# Antibody Fv substitutions against a bacterial antitoxin

The target is a bacterial antitoxin, or possibly one domain of it. Its site consists mostly of loops, with some helical surface, and mixes charged side chains with aromatic ones. The binder is an antibody Fv, numbered sequentially along each chain. None of these binders has been made or assayed, and all structures and outcomes are computed.

Target sequence: MDSYKKIIKIDSSKRFGKPCIRDTRISVYDVLAWLAKDMSKEKIIEDFPELTEEDIKACLSFAADREHNIRVA

Starting Fv: VH: QVQLVQSGAEVQKPGASVKVSCKASGYTFTKSYVNWVRQATGQGLEWMGWMHPKRGMIGYAQKFQGRVTLTRNTSISTAYMELTSLRSEDTAVYYCATELVVKGEPRILFDYWGQGTLVTVSS VL: DIQLTQSPSSLSASVGDSVTITCRASQGIDSSLAWYQQRPGKVPEVLIYAASTLQSGVPSRFSGSGSGTDFTLTISSLQPEDVATYYCQKLGGYTFTFGQGTRLEIK

Computed backbone of the complex, before any changes:
């Protein structure tokens, strides 16, 4: 469940500290919003070829882990 | 063959706005980022921002935040850069450039450049 | 924010010379660096990407090396058509920055 930490990067000096995928300009929240609008992972990768299936899984894992830890913050 | 054709030279007064177009052909317009770069006479290259045509995502250089707007019309494969509140220091050649996107790679290269559009701001 | 600092800012050399231009990144960027050539009156063109990979059609007298923070562009056997300004650029990321440029003149 922590494999996303190699993929999801947070740079507080950029994008207001949004978690981003590797060295791309795509945030976790971009991917989550696309999935919420019923975009498939295949369509997301078709539109943004720099992304991989592992990247999309990392976004979901990050969100799941963050939701789990919300009360301990 | 990839080609980016820009609109013609512009002369503007201080305080006005300018909108430069960049028509793309030879690749799938909606799958590649478009960048805008300017160059004042005798000066270096200055990156202004990127735009992804499919979703309209944008990122601006801090220097231009608030004055630059990047847009597109996907039906005619054309990107636009609008710069407002022009000053004499904005006199430059403005380029659009597209990126080679390698599957699964975040490493991005400005492979193809438009011919440039001279914008002159004079009182 | 990654800054790229080129050195020297300008240089003058003779046909047949070998010249070296450096680019230093303010933090590590692995091999994610490109070199561009801009001849007078022309648009910039890619010479090298991924630090050391020659773009198709670029003469073999151009070579690139380095990783991490220190990168070099070498032009061996300088030719008259190599008069240009050379720029480095970081590949990838959210914002892009060019180095300030190195102007090369031929005596």
């Amino acid at each position: 469940m922590d494999s996303y930490k190699k993929i999801i990067k947070i740079d507080s000096s950029k994008r207001f500290g949004k978690p981003c995928i590797r060295d791309t300009r795509i945030s976790v929240y971009d991917v989550l919003a696309w999935l919420a609008k019923d975009m498939s992972k295949e369509k997301i990768i078709e539109d943004f070829p720099e992304l991989t299936e592992e990247d999309i899984k990392a976004c979901l894992s990050f969100a799941a882990d963050r939701e789990h830890n919300i009360r301990v913050a | 063959q990839v080609q980016l054709v820009q609109s013609g030279a512009e002369v503007q007064k201080p305080g006005a706005s300018v909108k430069v177009s960049c028509k793309a052909s030879g690749y799938t317009f909606t799958k590649s980022y478009v960048n805008w770069v300017r160059q004042a006479t005798g000066q270096g290259l200055e990156w202004m921002g990127w735009m992804h045509p499919k979703r309209g995502m944008i990122g601006y250089a801090q220097k231009f935040q608030g004055r630059v707007t990047l847009t597109r019309n996907t039906s005619i494969s054309t990107a636009y850069m609008e710069l407002t509140s022009l000053r004499s220091e904005d006199t430059a050649v403005y380029y659009c450039a597209t990126e080679l996107v390698v599957k699964g790679e975040p490493r991005i290269l400005f492979d193809y450049w438009g011919q440039g559009t001279l914008v002159t701001v004079s009182s | 924010d990654i800054q790229l600092t080129q050195s020297p800012s300008s240089l003058s050399a003779s046909v047949g010379d070998s010249v070296t231009i450096t680019c230093r990144a303010s933090q590590g960027i692995d091999s994610s660096l490109a070199w561009y050539q801009q001849r007078p009156g022309k648009v910039p063109e890619v010479l090298i990407y991924a630090a050391s990979t020659l773009q198709s059609g670029v003469p073999s007298r151009f070579s690139g090396s380095g990783s991490g923070t220190d990168f070099t562009l070498t032009i061996s056997s300088l030719q008259p058509e190599d008069v240009a300004t050379y720029y480095c650029q970081k590949l990838g990321g959210y914002t892009f920055t060019f180095g300030q440029g190195t102007r090369l003149e031929i005596k």

Initially, heavy Tyr33, Trp50, Glu99 and Ile108 and light Tyr94 and Phe96 surround target Arg25. CDR-H2 lies against target Trp34 and Phe48, CDR-H3 passes target Pro49, and CDR-L3 meets target Asp23. Binder residues are labelled heavy or light throughout. Each candidate is compared with the parent sequence, meaning the best design so far.

## The heavy-chain loops and their light-chain neighbors

Consider heavy Val101 to Ile, which tends to leave predicted binding alone. This CDR-H3 valine rests on target Pro49, and the longer isoleucine also reaches Glu50. The added contact brings no clear benefit, so the starting sequence remains the parent.

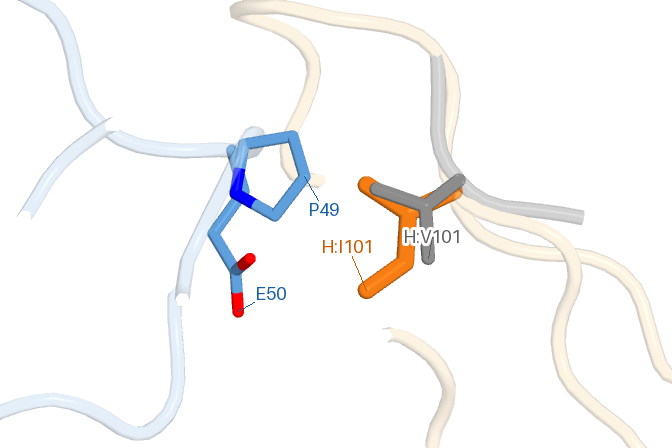
Heavy Val101 to Ile beside target Pro49 and Glu50, with the old side chain in gray, the new one in orange and target residues in blue. The close-ups each come from a single predicted structure, whose polar contacts are dashed; the discussion ignores those that don't recur across predictions.

Relative to the parent sequence, combining heavy Arg55 to Ile, Val101 to Ile and Pro106 to Ser with light Ser32 to Asn gives a better predicted binder. Heavy Ile55 in CDR-H2 gives up target Met39 but keeps Trp34 and Phe48, a greasy surface that plausibly suits an uncharged side chain. Heavy Ile101 lies against target Glu50, and heavy Ser106 retains the proline's contacts with target Asp23 and Thr24. In CDR-L1, light Asn32 hydrogen-bonds to target Asp23, where serine had no stable contact. No single substitution can be credited, although heavy Ile101 alone is neutral. All four are carried forward as the new parent sequence.

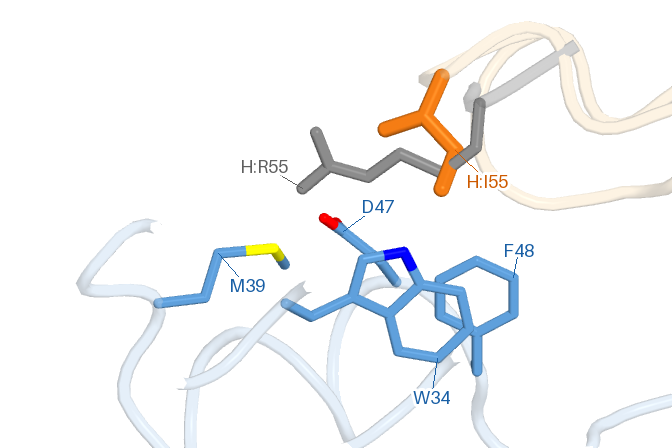
Heavy Arg55 to Ile with target Trp34, Met39, Asp47 and Phe48.

Taken together, heavy Glu105 to Val and Ser106 to Asn with light Asp30 to Gln and Phe96 to Trp appear to disfavor binding in the model. Heavy position 105 stays peripheral, heavy Asn106 keeps target Asp23 and Thr24, and light Trp96 still meets target Arg25. Light Gln30 even removes a negative charge near target Asp23. These contacts do not explain the decline, and the candidate is dropped.

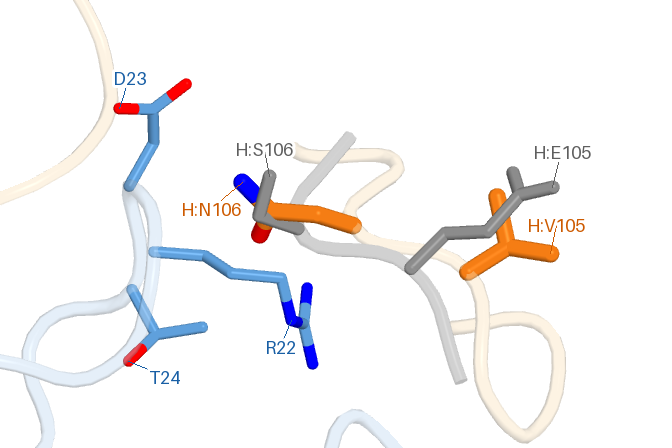
Heavy Ser106 to Asn and Glu105 to Val with target Arg22, Asp23 and Thr24.

Consider heavy Glu105 to Val by itself, which is expected to leave binding much as it is. The glutamate only grazes target Arg22 and Glu50, and valine makes no lasting contact. The previous decline therefore probably involves the other substitutions. The parent is unchanged.

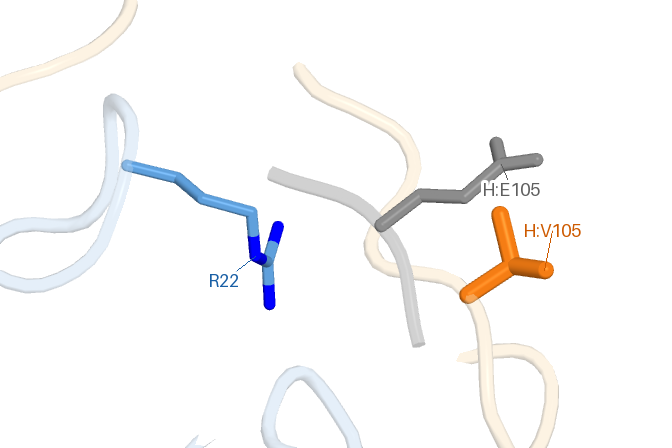
Heavy Glu105 to Val near target Arg22.

Relative to the parent sequence, heavy Ile58 to Thr yields an equivalent predicted binder. Neither residue at this CDR-H2 position holds a contact with the target, which may be why a more polar side chain is tolerated. Heavy Ile58 is retained.

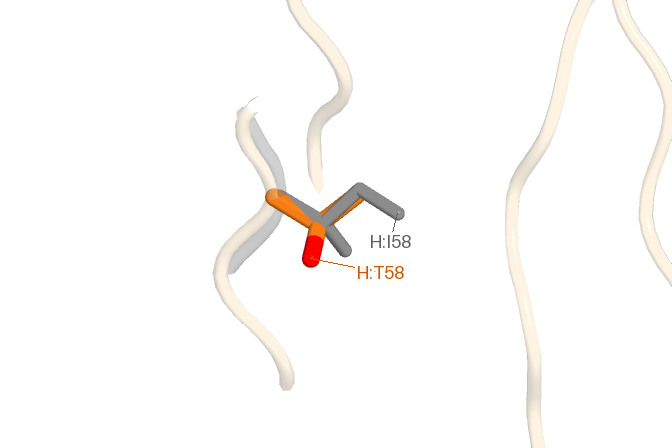
Heavy Ile58 to Thr, with no target residue close enough to be drawn.

## The surface around target Asp23 and Arg25

Taken on its own, light Gly93 to Phe appears to disfavor modelled binding strongly. This CDR-L3 glycine forms a main-chain hydrogen bond with the backbone of target Asp23, whereas phenylalanine makes no stable contact. The heavy His52 bond to the target Asp47 backbone also disappears. Having no side chain probably lets glycine adopt the shape and close approach needed here, and it stays in the parent.

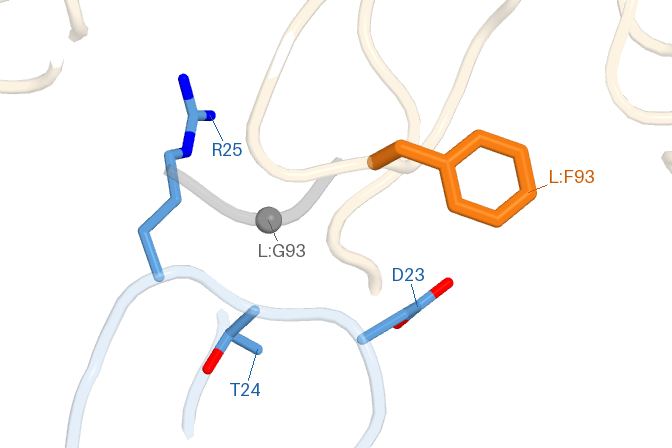
Light Gly93 to Phe with target Asp23, Thr24 and Arg25.

Consider heavy Glu99 to Asp with light Asp30 to Arg, Asn32 to Gly and Tyr94 to Asp, which together tend to worsen predicted binding. Heavy Asp99 preserves the salt bridge to target Arg25, and light Arg30 replaces repulsion from target Asp23 with a salt bridge. Light Asp94 extends the tyrosine's contact with target Arg15 to Lys14 and Arg25 and bonds to the Arg15 backbone. However, light Gly32 loses the hydrogen bond to target Asp23, and heavy His52 loses its bond to target Asp47. The losses may outweigh the better charge pairing, and the set is discarded.

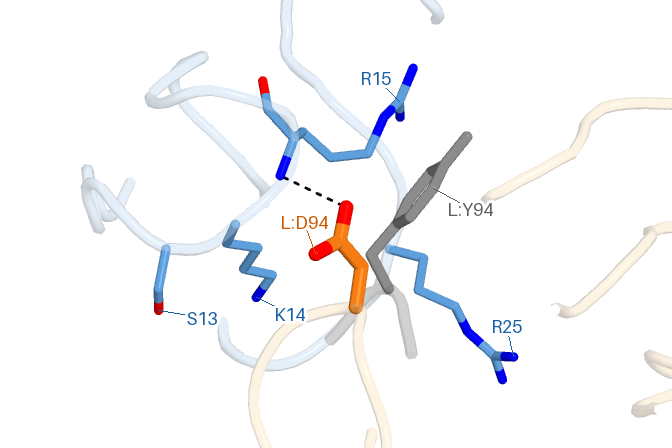
Light Tyr94 to Asp with target Ser13, Lys14, Arg15 and Arg25.

Relative to the parent sequence, heavy Ser106 to Glu makes a poorer predicted binder. Glutamate trades the serine's contacts with target Asp23 and Thr24 for a salt bridge to Arg22. A longer, negative side chain may be costly so near the target's Asp23 and Glu50, despite that pairing. Serine is kept.

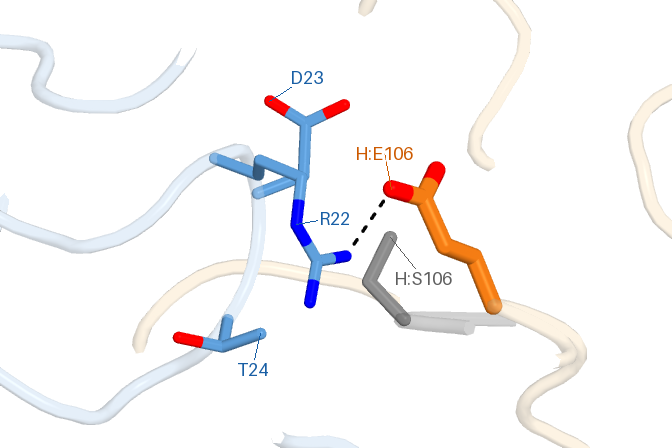
Heavy Ser106 to Glu with target Arg22, Asp23 and Thr24.

Taken on its own, heavy Tyr33 to Pro appears unfavorable for computed binding. The CDR-H1 tyrosine lies against target Arg25 and Phe48 and hydrogen-bonds to Glu50, while proline only brushes Arg25. Losing both the ring and its hydroxyl is the likely cost, and the substitution is not adopted.

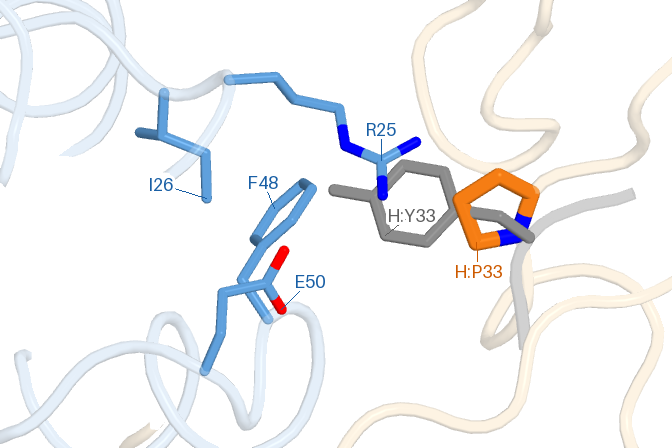
Heavy Tyr33 to Pro with target Arg25, Ile26, Phe48 and Glu50.

Consider heavy Trp50 to Tyr, which tends to weaken predicted binding. Both rings contact target Arg25, and heavy Met57 now does too, while light Gln27 loses a hydrogen bond to target Ser13. Tryptophan's broader ring may offer a better face for the arginine's positive charge. It remains in the parent.

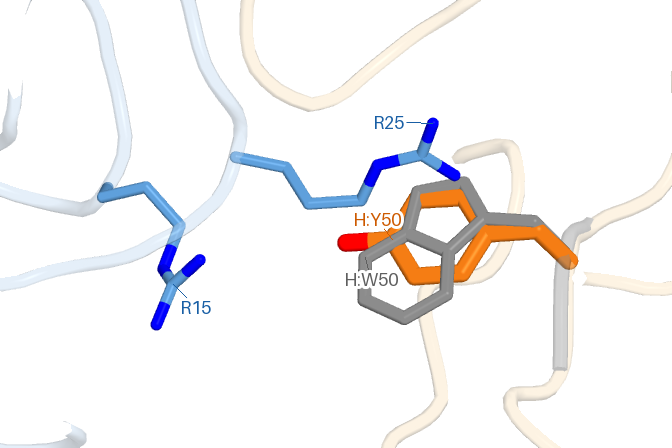
Heavy Trp50 to Tyr with target Arg15 and Arg25.

Relative to the parent sequence, heavy Tyr33 to Ser, Ile55 to Tyr and Glu105 to Asp with light Gly93 to Ser produce a far poorer predicted binder. The binder shifts on the target. Heavy Ser33 gives up target Phe48 and Glu50 and scarcely reaches Arg25. Heavy Tyr55 adds target Met39 and a hydrogen bond to Asp47, while heavy Asp105 stays marginal. Light Ser93 bonds to the backbone of target Asp23 and Thr24 in place of the glycine's main-chain pairing. The new bonds apparently cannot offset the disruption, and the candidate is set aside.

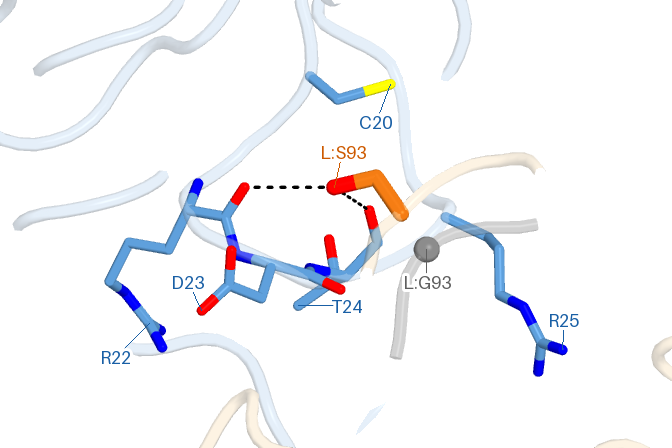
Light Gly93 to Ser with target Cys20, Arg22, Asp23, Thr24 and Arg25.

Taken together, heavy Tyr33 to Ala and Ile101 to Pro with light Gly93 to Ser and Tyr94 to Ser appear to disfavor predicted binding sharply. The complex cannot be placed reliably, so the new contacts are unknown. The replaced residues engage target Arg15, Asp23, Arg25, Phe48 and Glu50, and disturbing them at once may leave too little to orient the Fv. The parent stands.

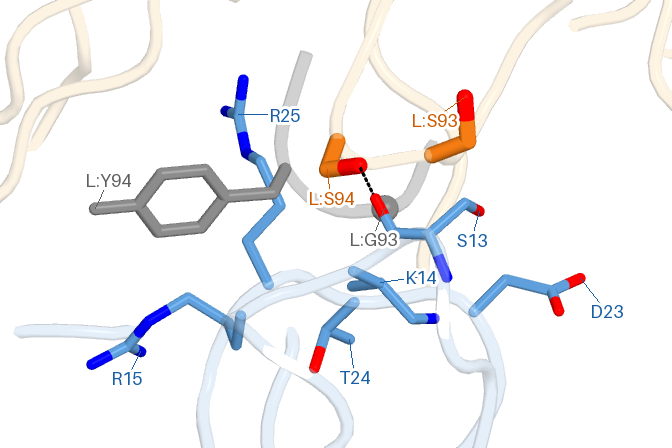
Light Gly93 to Ser and Tyr94 to Ser with target Ser13, Lys14, Arg15, Asp23, Thr24 and Arg25.

## CDR-H3 and the adjoining loops

Consider heavy Ser106 to Gly, which tends to leave computed binding unchanged. Glycine gives up target Asp23 and Thr24 and only skims Arg22 and Glu50. The serine's contacts thus seem dispensable, suggesting that the earlier glutamate penalty comes from added size or charge. The parent keeps serine.

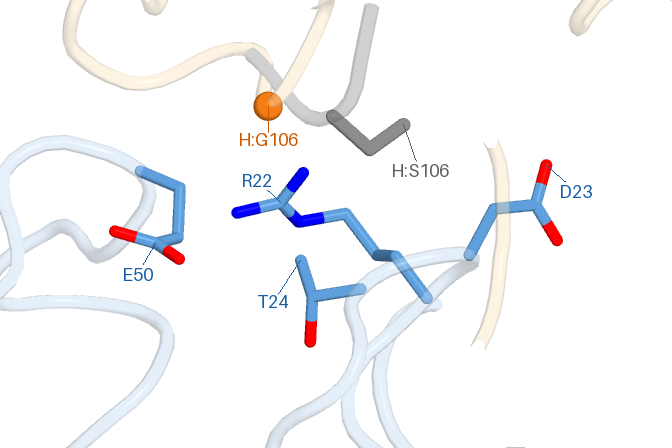
Heavy Ser106 to Gly with target Arg22, Asp23, Thr24 and Glu50.

Relative to the parent sequence, heavy Glu105 to Lys, Ser106 to Asp and Ile108 to Gly with light Asn32 to Ser give a much poorer predicted binder. Heavy Lys105 and Asp106 make no stable contact, heavy position 108 remains at the edge of target Arg25, and light Ser32 loses the bond to target Asp23. Heavy Gly104 also loses its backbone bond to target Pro49, and heavy Arg107 approaches the like-charged target Arg25. A rearranged CDR-H3 is a plausible cause, and none of these substitutions is retained.

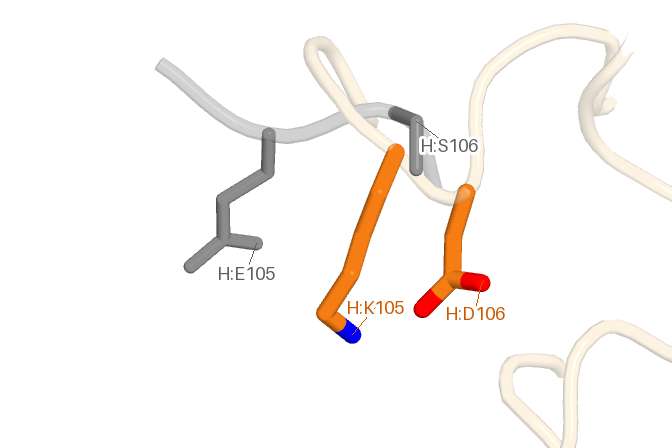
Heavy Ser106 to Asp and Glu105 to Lys, with the old binder laid onto the new pose and no target residue close enough to be drawn.

Taken on its own, heavy Glu99 to Leu appears to reduce predicted binding. The glutamate forms a salt bridge with target Arg25, whereas leucine has no lasting contact. An arginine enclosed by aromatic rings probably benefits from a countercharge, and the glutamate stays.

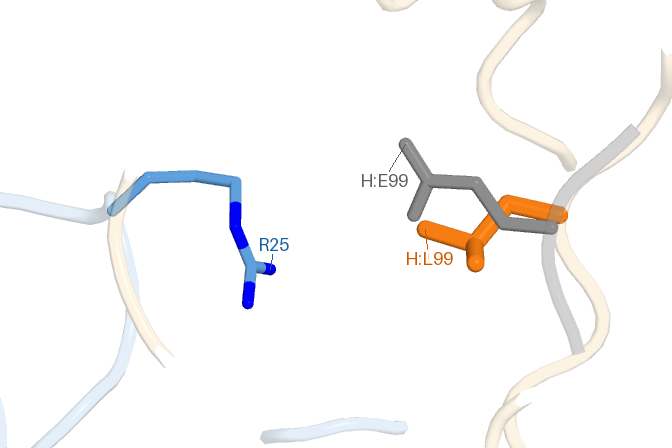
Heavy Glu99 to Leu with target Arg25.

Consider heavy Pro53 to Ile, which tends to improve predicted binding. Neither residue makes steady contact with the target, so the effect is presumably indirect, perhaps through the shape of CDR-H2. Heavy Ile55 gains target Asp47, heavy Met57 moves from target Trp34 to Phe48, and heavy Ile101 gains target Pro49. Heavy Tyr33 and Ser106 lose target Phe48 and Thr24, respectively. This candidate becomes the parent sequence.

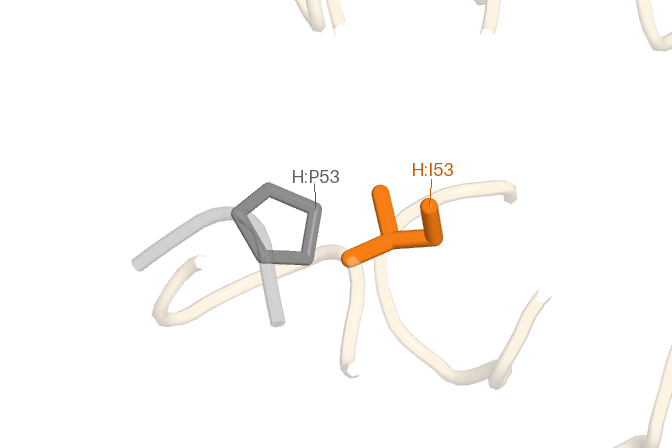
Heavy Pro53 to Ile, with no target residue close enough to be drawn.

Relative to this parent, heavy Ile101 to Tyr, Lys103 to Arg and Ser106 to Gly with light Phe96 to Ala make a far poorer predicted binder. Heavy Tyr101 keeps target Pro49 and Glu50 and bonds to the Pro49 backbone, but heavy Gly104 loses its own bond there. Heavy position 103 stays peripheral. Heavy Gly106 gives up target Asp23 and the serine's hydrogen bond to Arg22, and light Ala96 no longer reaches target Arg25. Since heavy Gly106 is neutral in the earlier parent, the missing ring and backbone bond are likelier causes, though neither is isolated. The candidate is dropped.

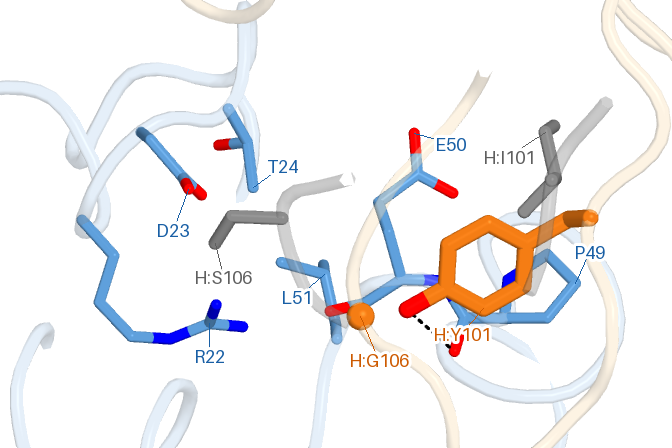
Heavy Ile101 to Tyr and Ser106 to Gly with target Arg22, Asp23, Thr24, Pro49, Glu50 and Leu51.

## The assembled interface

The best design carries heavy Pro53 to Ile, Arg55 to Ile, Val101 to Ile and Pro106 to Ser, together with light Ser32 to Asn. It is predicted to bind far better than the starting Fv, with moderate confidence in the modelled interface.

Final Fv: VH: QVQLVQSGAEVQKPGASVKVSCKASGYTFTKSYVNWVRQATGQGLEWMGWMHIKIGMIGYAQKFQGRVTLTRNTSISTAYMELTSLRSEDTAVYYCATELIVKGESRILFDYWGQGTLVTVSS VL: DIQLTQSPSSLSASVGDSVTITCRASQGIDSNLAWYQQRPGKVPEVLIYAASTLQSGVPSRFSGSGSGTDFTLTISSLQPEDVATYYCQKLGGYTFTFGQGTRLEIK

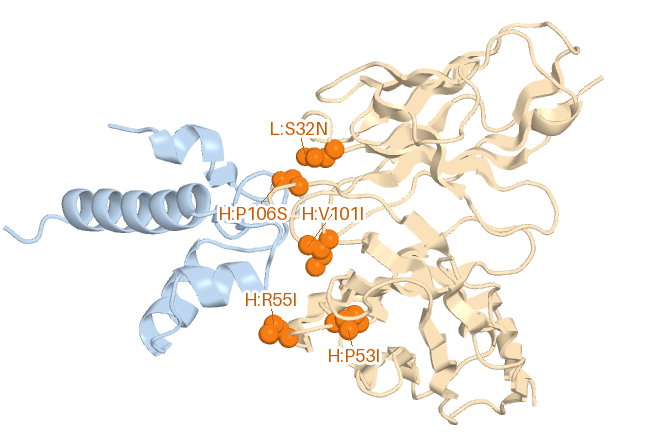
The whole final complex, with the target in pale blue, the binder in pale orange and side chains that differ from the start as orange spheres.

## What the target wants from a binder

The predictions favor surrounding target Arg25 with an acid at heavy 99 and aromatic rings at heavy 33 and 50. Tyrosine at heavy 33 also bonds to target Glu50, and tryptophan is preferred to tyrosine at heavy 50. Light Phe96 adds another ring, although it is varied only in combinations. At target Asp23, the predictions favor glycine at light 93 for backbone pairing, with a hydrogen-bonding asparagine at light 32 supported less directly.

Toward target Phe48 and Pro49, the favored design presents nonpolar side chains at heavy 55, 57 and 101, backbone-directed bonds from heavy His52 and Gly104, and an isoleucine at heavy 53 that seems to act indirectly. Heavy 106 appears best kept small and uncharged, while heavy 58 and 105 tolerate the single substitutions tried.

The changes to avoid, according to the predictions, are bulk at light 93, smaller rings or none around target Arg25, loss of the acid at heavy 99, and glutamate at heavy 106. A new salt bridge or hydrogen bond does not by itself imply better predicted binding, especially when existing backbone bonds are lost.